# Fitting a minibinder to an RRM domain-containing protein

The surface covered by this binder had two parts. One was the target's N-terminal helix and the short strand after it, where hydrophobic side chains sat among lysines and arginines. The other was a cluster of loops bearing prolines, aromatic rings and an acidic patch.

The target was an RRM domain-containing protein from Bilateria: MDKFLKRIKNNIQRKPFFQGIDDHIPEEAGGFVDSSVMPMNSPTRSSPHSQNSESVERFSRKVFVGGLPPDIDEDEITSSFRRFGPLVVDWPHKAESKSYFPPKGYAFLLFQDESSVQQLIEACITDEDKLYLCVSSPTIKDKPVQIRPWRLSDADFVLNASMPLDPRKTVFVGGVPRPLKAFELAMIMDRLYGGVCYAGIDTDPELKYPKGAGRVAFANQQSYIAAISARFVQLQHGDIDKRVEVKPYVLDDQMCDECQGQLCGGKFAPFFCANVTCLQYYCEQCWATIHSKTGREYHKPLVKEGADRPRAVPFRWC

The starting minibinder had 65 residues, folded into a short strand and three helices: MNQIFILSPENADYAENVLDEMEKMSRKQIREFLRRLIRMVRKNIKDQDSYDLLQFLEALLKAFQ

The two are predicted to dock like this:
Amino acid sequence: MDKFLKRIKNNIQRKPFFQGIDDHIPEEAGGFVDSSVMPMNSPTRSSPHSQNSESVERFSRKVFVGGLPPDIDEDEITSSFRRFGPLVVDWPHKAESKSYFPPKGYAFLLFQDESSVQQLIEACITDEDKLYLCVSSPTIKDKPVQIRPWRLSDADFVLNASMPLDPRKTVFVGGVPRPLKAFELAMIMDRLYGGVCYAGIDTDPELKYPKGAGRVAFANQQSYIAAISARFVQLQHGDIDKRVEVKPYVLDDQMCDECQGQLCGGKFAPFFCANVTCLQYYCEQCWATIHSKTGREYHKPLVKEGADRPRAVPFRWC
Amino acid sequence: MNQIFILSPENADYAENVLDEMEKMSRKQIREFLRRLIRMVRKNIKDQDSYDLLQFLEALLKAFQ
């Protein structure tokens, strides 16, 4: 049996995937979950306190489900989770691919109410800090699937609360795996470069769910320069092992460090210079003046990439 | 049995997931599983990629008859 199936697997050839329209975006379409983990222990459960008449959201209404039976369709997924409340089922490229089954064995549950996510979590079996629930398809009964909610507080981590954040010492991290928490990003980057004072996971504004990117603020120039000079970092934590890009994080709401707005009518500075001799924001006029000097002509003006504004950090910038 | 199957990237990923699940099944369970997949794909044939997937699944079922 196993040799036969492995031979067939080796006989599958992939058509060229010409249409990588999202190749320039952090890997949102890539599968980040291996789904074959079986629960090994008896259920562990904690009952949340529910006397609160005004609920503060603790979780995204979007929940990851991995390890789905290959023959489960959208309606059967919906039926398996409907008891927790109204939901919509989605997966990457669902509308485009017209597949009736989740092709990578995972899906997202978009619940109408956050309380449904809390009820789902309560129904799960906990095993090694992972949540599982059994689902069935017509041909596969009681298959454990991994449930991965996103806790909203996991989007930010402050390692050194006594230090204000410096936008001139902040990096962008692209291609961040969706399960990675800000705490984990902070610990990895601090172990590698030291001086981390903040890490954040970028999330979408409606569902507050991870977008596959992050930010890390350093307390000192040496750590910042080391990180951007490396450009790529291996993120290793638990089941995560992925190479990600690190580059200067550029904001569009900073005043020019040279003129403080005096030479540009109080407008924000469009340019950031990440060279160690500068590490400053410049308006157009000050950029030209400073970077006409000997030794600075080759510095590259960095601008904010994209139109989207990242969510506010929990601290003020310094 | 030595046939090469040329599938879209999405359908190749799906086919590998199908094969991984089959490792856990009896031959009877495999036949029921593949028949369900074939019914759904056949009902919704719309392009060369869905036809290629159907051909893969039908060849696979034939090996377990």

Every verdict on binding here came from scoring a predicted structure, so neither structures nor outcomes were measured. A script chose the mutations, and each variant was compared with the parent sequence, meaning the best design up to that point.

## The hydrophobic contacts

The first variant combined V to Q at position 18 with F to I at position 64. It underperformed in silico and was dropped. In the parent sequence, V18 grazed target P70, while F64, at the end of the third helix, lay against target M1, F4 and L5. The variant could not be placed reliably on the target. Both mutations reduced hydrophobic surface, a plausible cause, though neither was tested alone.

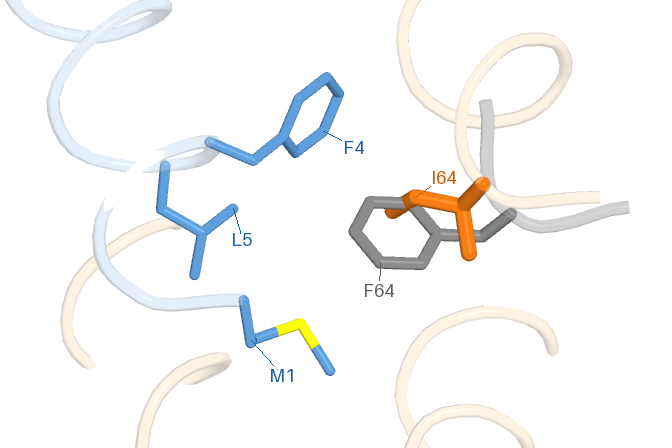
F to I at position 64, overlaid on the parent's pose near target M1, F4 and L5, with the old side chain gray, the new one orange and target residues blue. Throughout, dashed lines are the polar contacts of just the one model drawn; the discussion ignores those that don't recur across predictions.

L to I at position 37, in the second helix, was predicted to bind better and entered the parent sequence. Leucine had touched target D71 and F101, whereas isoleucine kept only D71. Elsewhere, a backbone hydrogen bond to target N11 passed from binder Q3 to binder M1. These contacts did not explain the gain.

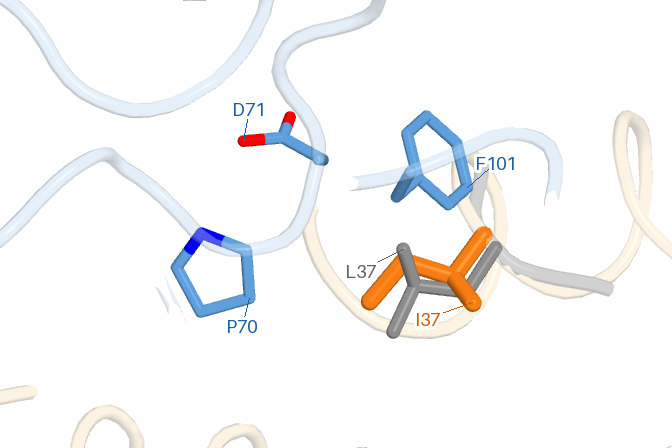
L to I at position 37, with target P70, D71 and F101.

## Around the rim

The next variant paired D to E at position 13 with N to L at position 44. It was expected to reduce affinity and was set aside. In the first helix, binder D13 had formed a salt bridge with target R14, which the longer glutamate lost while still touching target K104. Binder N44 had only brushed target Y100, while leucine settled against target K98, S99 and Y100. Binder E10 also lost hydrogen bonds to target S97 and S99. The polar losses may have outweighed the added packing.

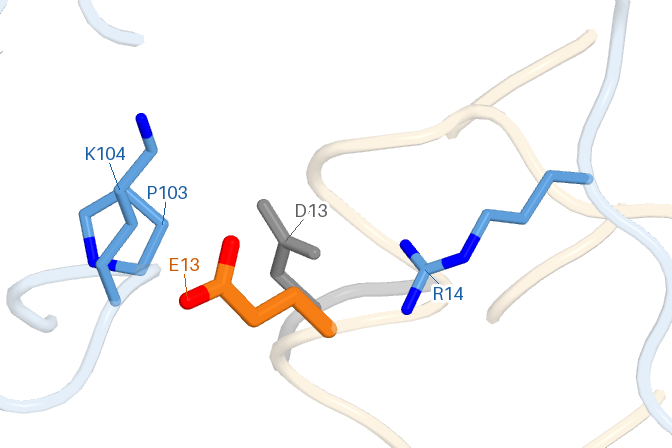
D to E at position 13, with target R14, P103 and K104.

N to D at position 2 came with N to H at position 44. Together they outperformed the parent sequence in silico, and both were kept. Position 2, in the opening loop, stayed in glancing contact with target R7 and N11, while position 44, in the second helix, exchanged a light touch on target Y100 for packing on F101. An acid near arginine and a ring beside phenylalanine were both plausible contributors. Binder E10 again lost its serine hydrogen bonds, but gained a salt bridge to target K104.

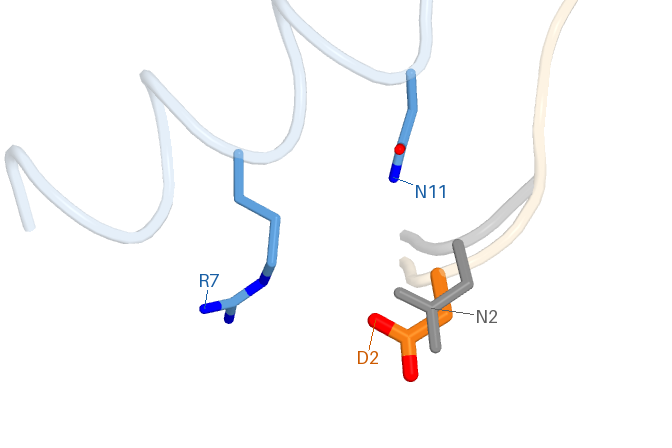
N to D at position 2, beside target R7 and N11.

Y to R at position 51, in the third helix, was expected to enhance affinity and was carried forward. Neither side chain made lasting contact with the target. Other contacts shifted, with binder E10 regaining target S97 and releasing K104, but they offered no clear explanation.

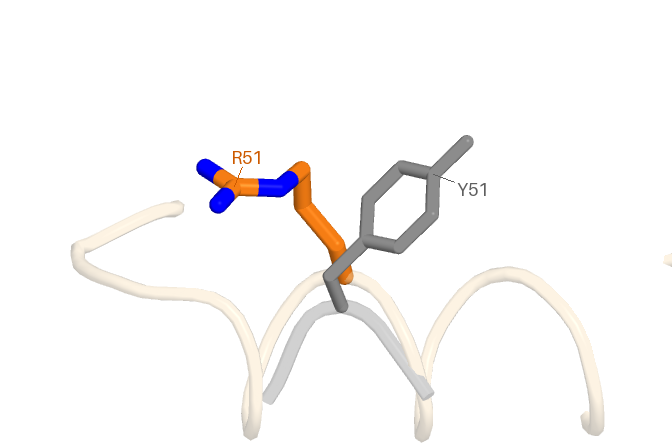
Y to R at position 51, with no target residue near enough to draw.

## Along the target's basic helix and strand

With D to E at position 20, predicted binding was about the same, and the parent sequence stood. The aspartate, in the first helix, had made a salt bridge with target K9, while glutamate found no stable partner. That bridge apparently contributed little.

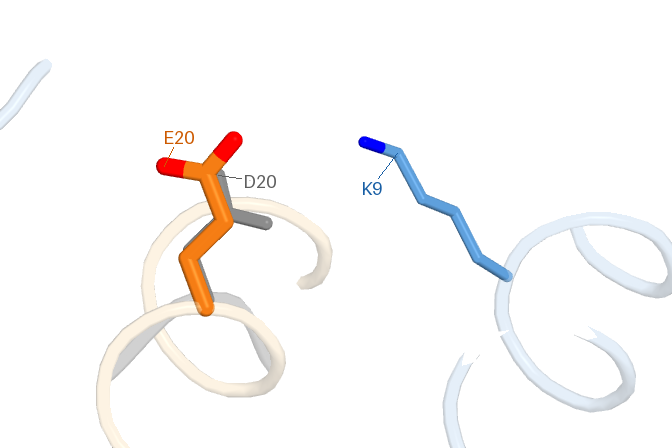
D to E at position 20, beside target K9.

D to G at position 52 was predicted to bind worse and was discarded. Binder D52 had paired with target K15, and glycine left no side chain to do so. The missing charge may have mattered, and glycine's flexibility could also have loosened the third helix.

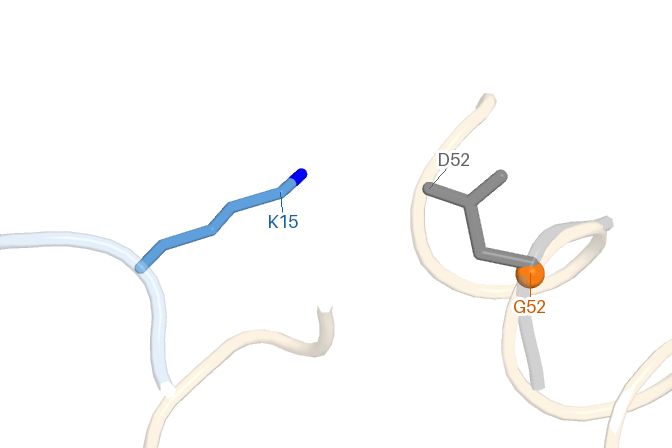
D to G at position 52, beside target K15.

A variant carrying L to Y at position 7 and K to E at position 46 underperformed by a wide margin in silico, so neither mutation was kept. Binder L7 had joined target Q13 and K15 through backbone hydrogen bonds, as neighbouring strands do in a sheet. Tyrosine merely rested on target K15, while binder I4 and I6 took up backbone pairing with target Q13, suggesting that the strand had slipped out of register. In a binder loop, E46 turned a faint contact with target K98 into a salt bridge, which apparently could not compensate.

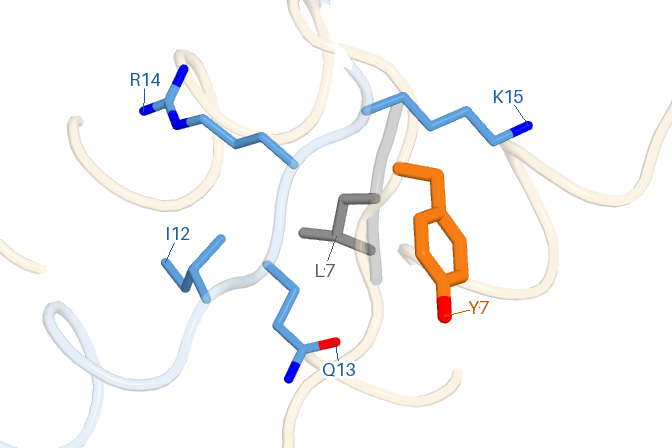
L to Y at position 7, with target I12, Q13, R14 and K15.

Reversing a charge, D to R at position 13, was expected to reduce affinity and was rejected. Arginine still touched target K104, but the salt bridge to target R14 was gone, and a positive charge now sat near both. Glutamate had lost the same bridge, suggesting that this site suited aspartate's length as well as its charge.

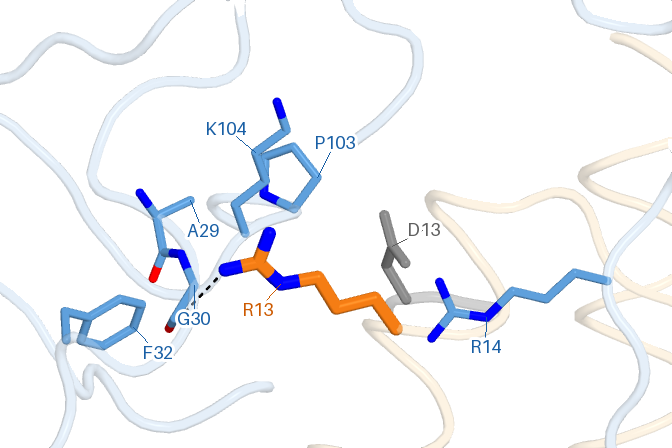
D to R at position 13, with target residues including R14, P103 and K104.

I to R at position 4 made little difference in silico and was not adopted. Just ahead of the binder's strand, isoleucine had leaned on target N11 and Q13, whereas arginine only skimmed N11. That packing seemed dispensable.

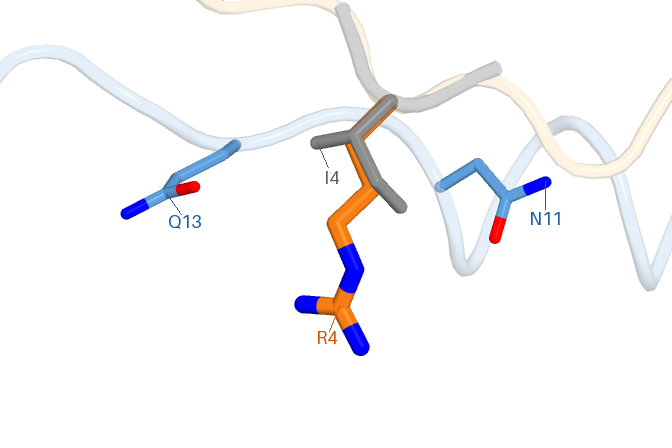
I to R at position 4, beside target N11 and Q13.

## Beside the target's proline loop

E to K at position 21, together with L to E at position 60, was predicted to bind far worse, leaving the parent sequence unchanged. In the first helix, binder E21 had touched target P70 and I140 and formed a salt bridge with K143. In the third, binder L60 had covered target I8. No trustworthy bound arrangement emerged for the variant. Either a lysine facing a lysine or a charge in a hydrophobic contact could have been responsible.

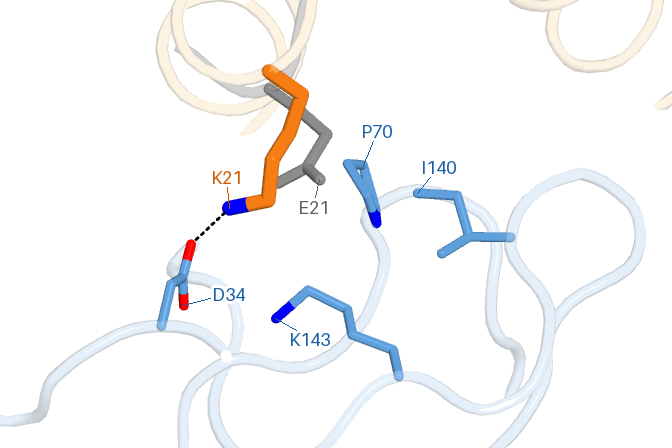
E to K at position 21, with target D34, P70, I140 and K143.

E to W at position 21, together with F to M at position 33, was predicted to bind better and became the parent sequence. Tryptophan gave up the salt bridge but kept contact with target P70, I140 and K143 and extended to L68 and P69. In the second helix, methionine retained phenylalanine's contacts with target P70 and D71 but let go of I140. Binder I37 also picked up target P70 and F101. Aromatic rings often stack well on prolines, making tryptophan an appealing explanation, although its effect was not separated from methionine's.

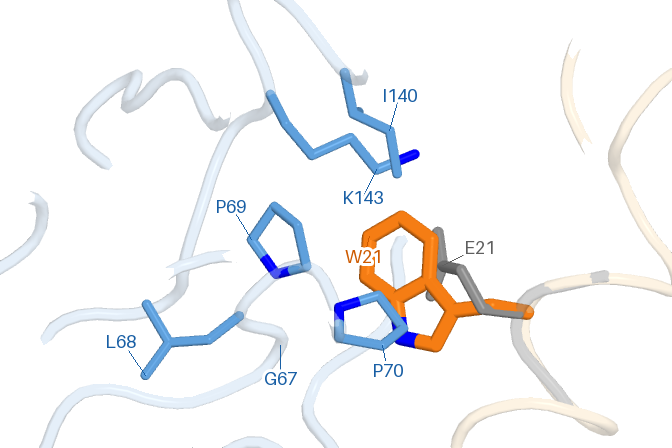
E to W at position 21, with target G67, L68, P69, P70, I140 and K143.

## Side chains on the binder's strand

F to Q at position 5 and E to G at position 16 jointly underperformed in silico and were left behind. Glutamine preserved phenylalanine's backbone hydrogen bonds to target N11 and Q13. Glycine lost glutamate's salt bridge to target R14 and only grazed target K9. The cost could have come from that bridge, a more flexible first helix or the missing aromatic ring.

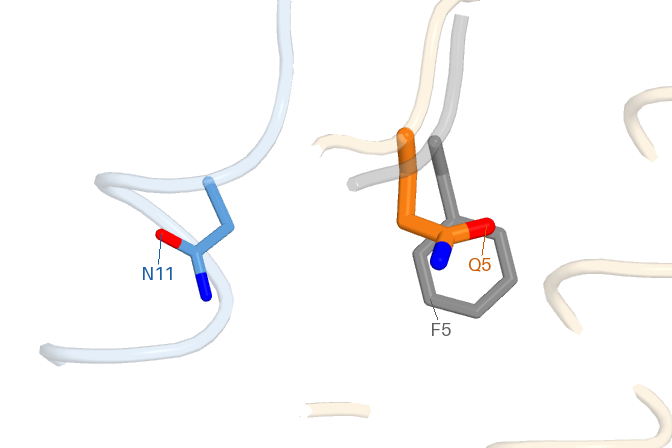
F to Q at position 5, beside target N11.

M to K at position 1 with L to F at position 7 left predicted binding roughly unchanged, and the parent sequence stayed. Lysine lost methionine's contacts with target I8 and N11. Phenylalanine kept the backbone pairing with target Q13 and K15 and added packing on I12, so a ring at position 7 could not alone explain the earlier tyrosine result. Binder D52 also lost its bridge to target K15, hinting that glycine there had cost more than a salt bridge.

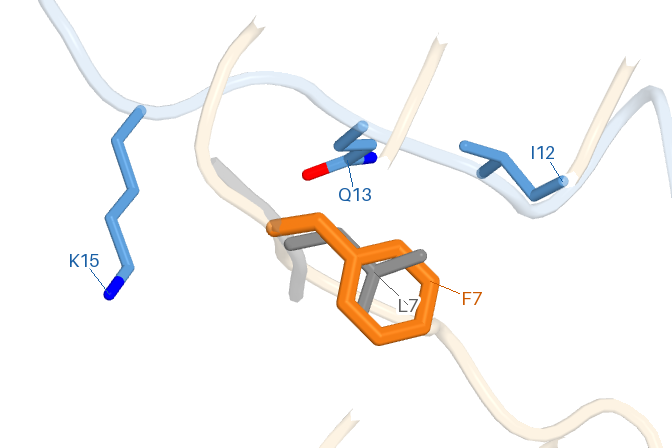
L to F at position 7, with target I12, Q13 and K15.

## The whole interface

The best design carried D2, W21, M33, I37, H44 and R51, and was predicted to bind far better than the start.

Its sequence was: MDQIFILSPENADYAENVLDWMEKMSRKQIREMLRRIIRMVRKHIKDQDSRDLLQFLEALLKAFQ

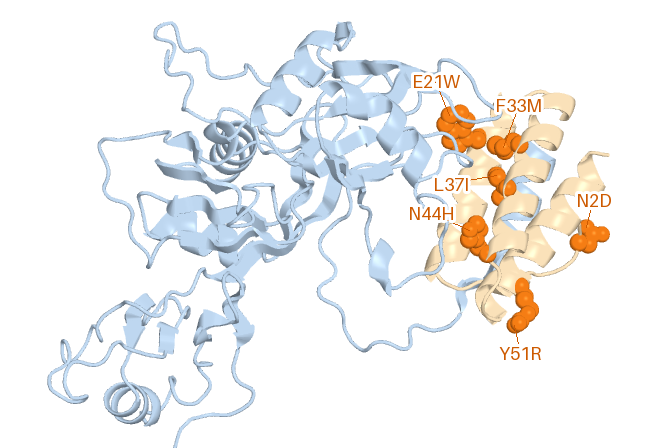
The final complex, with the target pale blue, the binder pale orange and side chains that differ from the start as orange spheres.

Along the target's N-terminal segment, the predictions favored a binder strand whose positions 5 and 7 paired backbone to backbone with target N11, Q13 and K15, with leucine or phenylalanine at 7. They favored acids around that strand, with aspartate at 13 and glutamate at 16 facing target R14, and aspartate at 52 facing target K15. Hydrophobic binder residues, including L19, F56 and F64, covered the adjoining target helix.

On the loops, the favored design set W21, M33 and I37 around target P70, and H44 beside target Y100. Binder Y14 against target P70, F101 and P103, and binder R36 against target D73 and E76, also looked central, though neither was varied. The predictions tolerated the changes at positions 4 and 20. They went against variants that shifted the strand's register, put glycine in a helix, placed positive charge at 13 or 21, or made hydrophobic helix positions polar, although several of those lessons rested on paired mutations.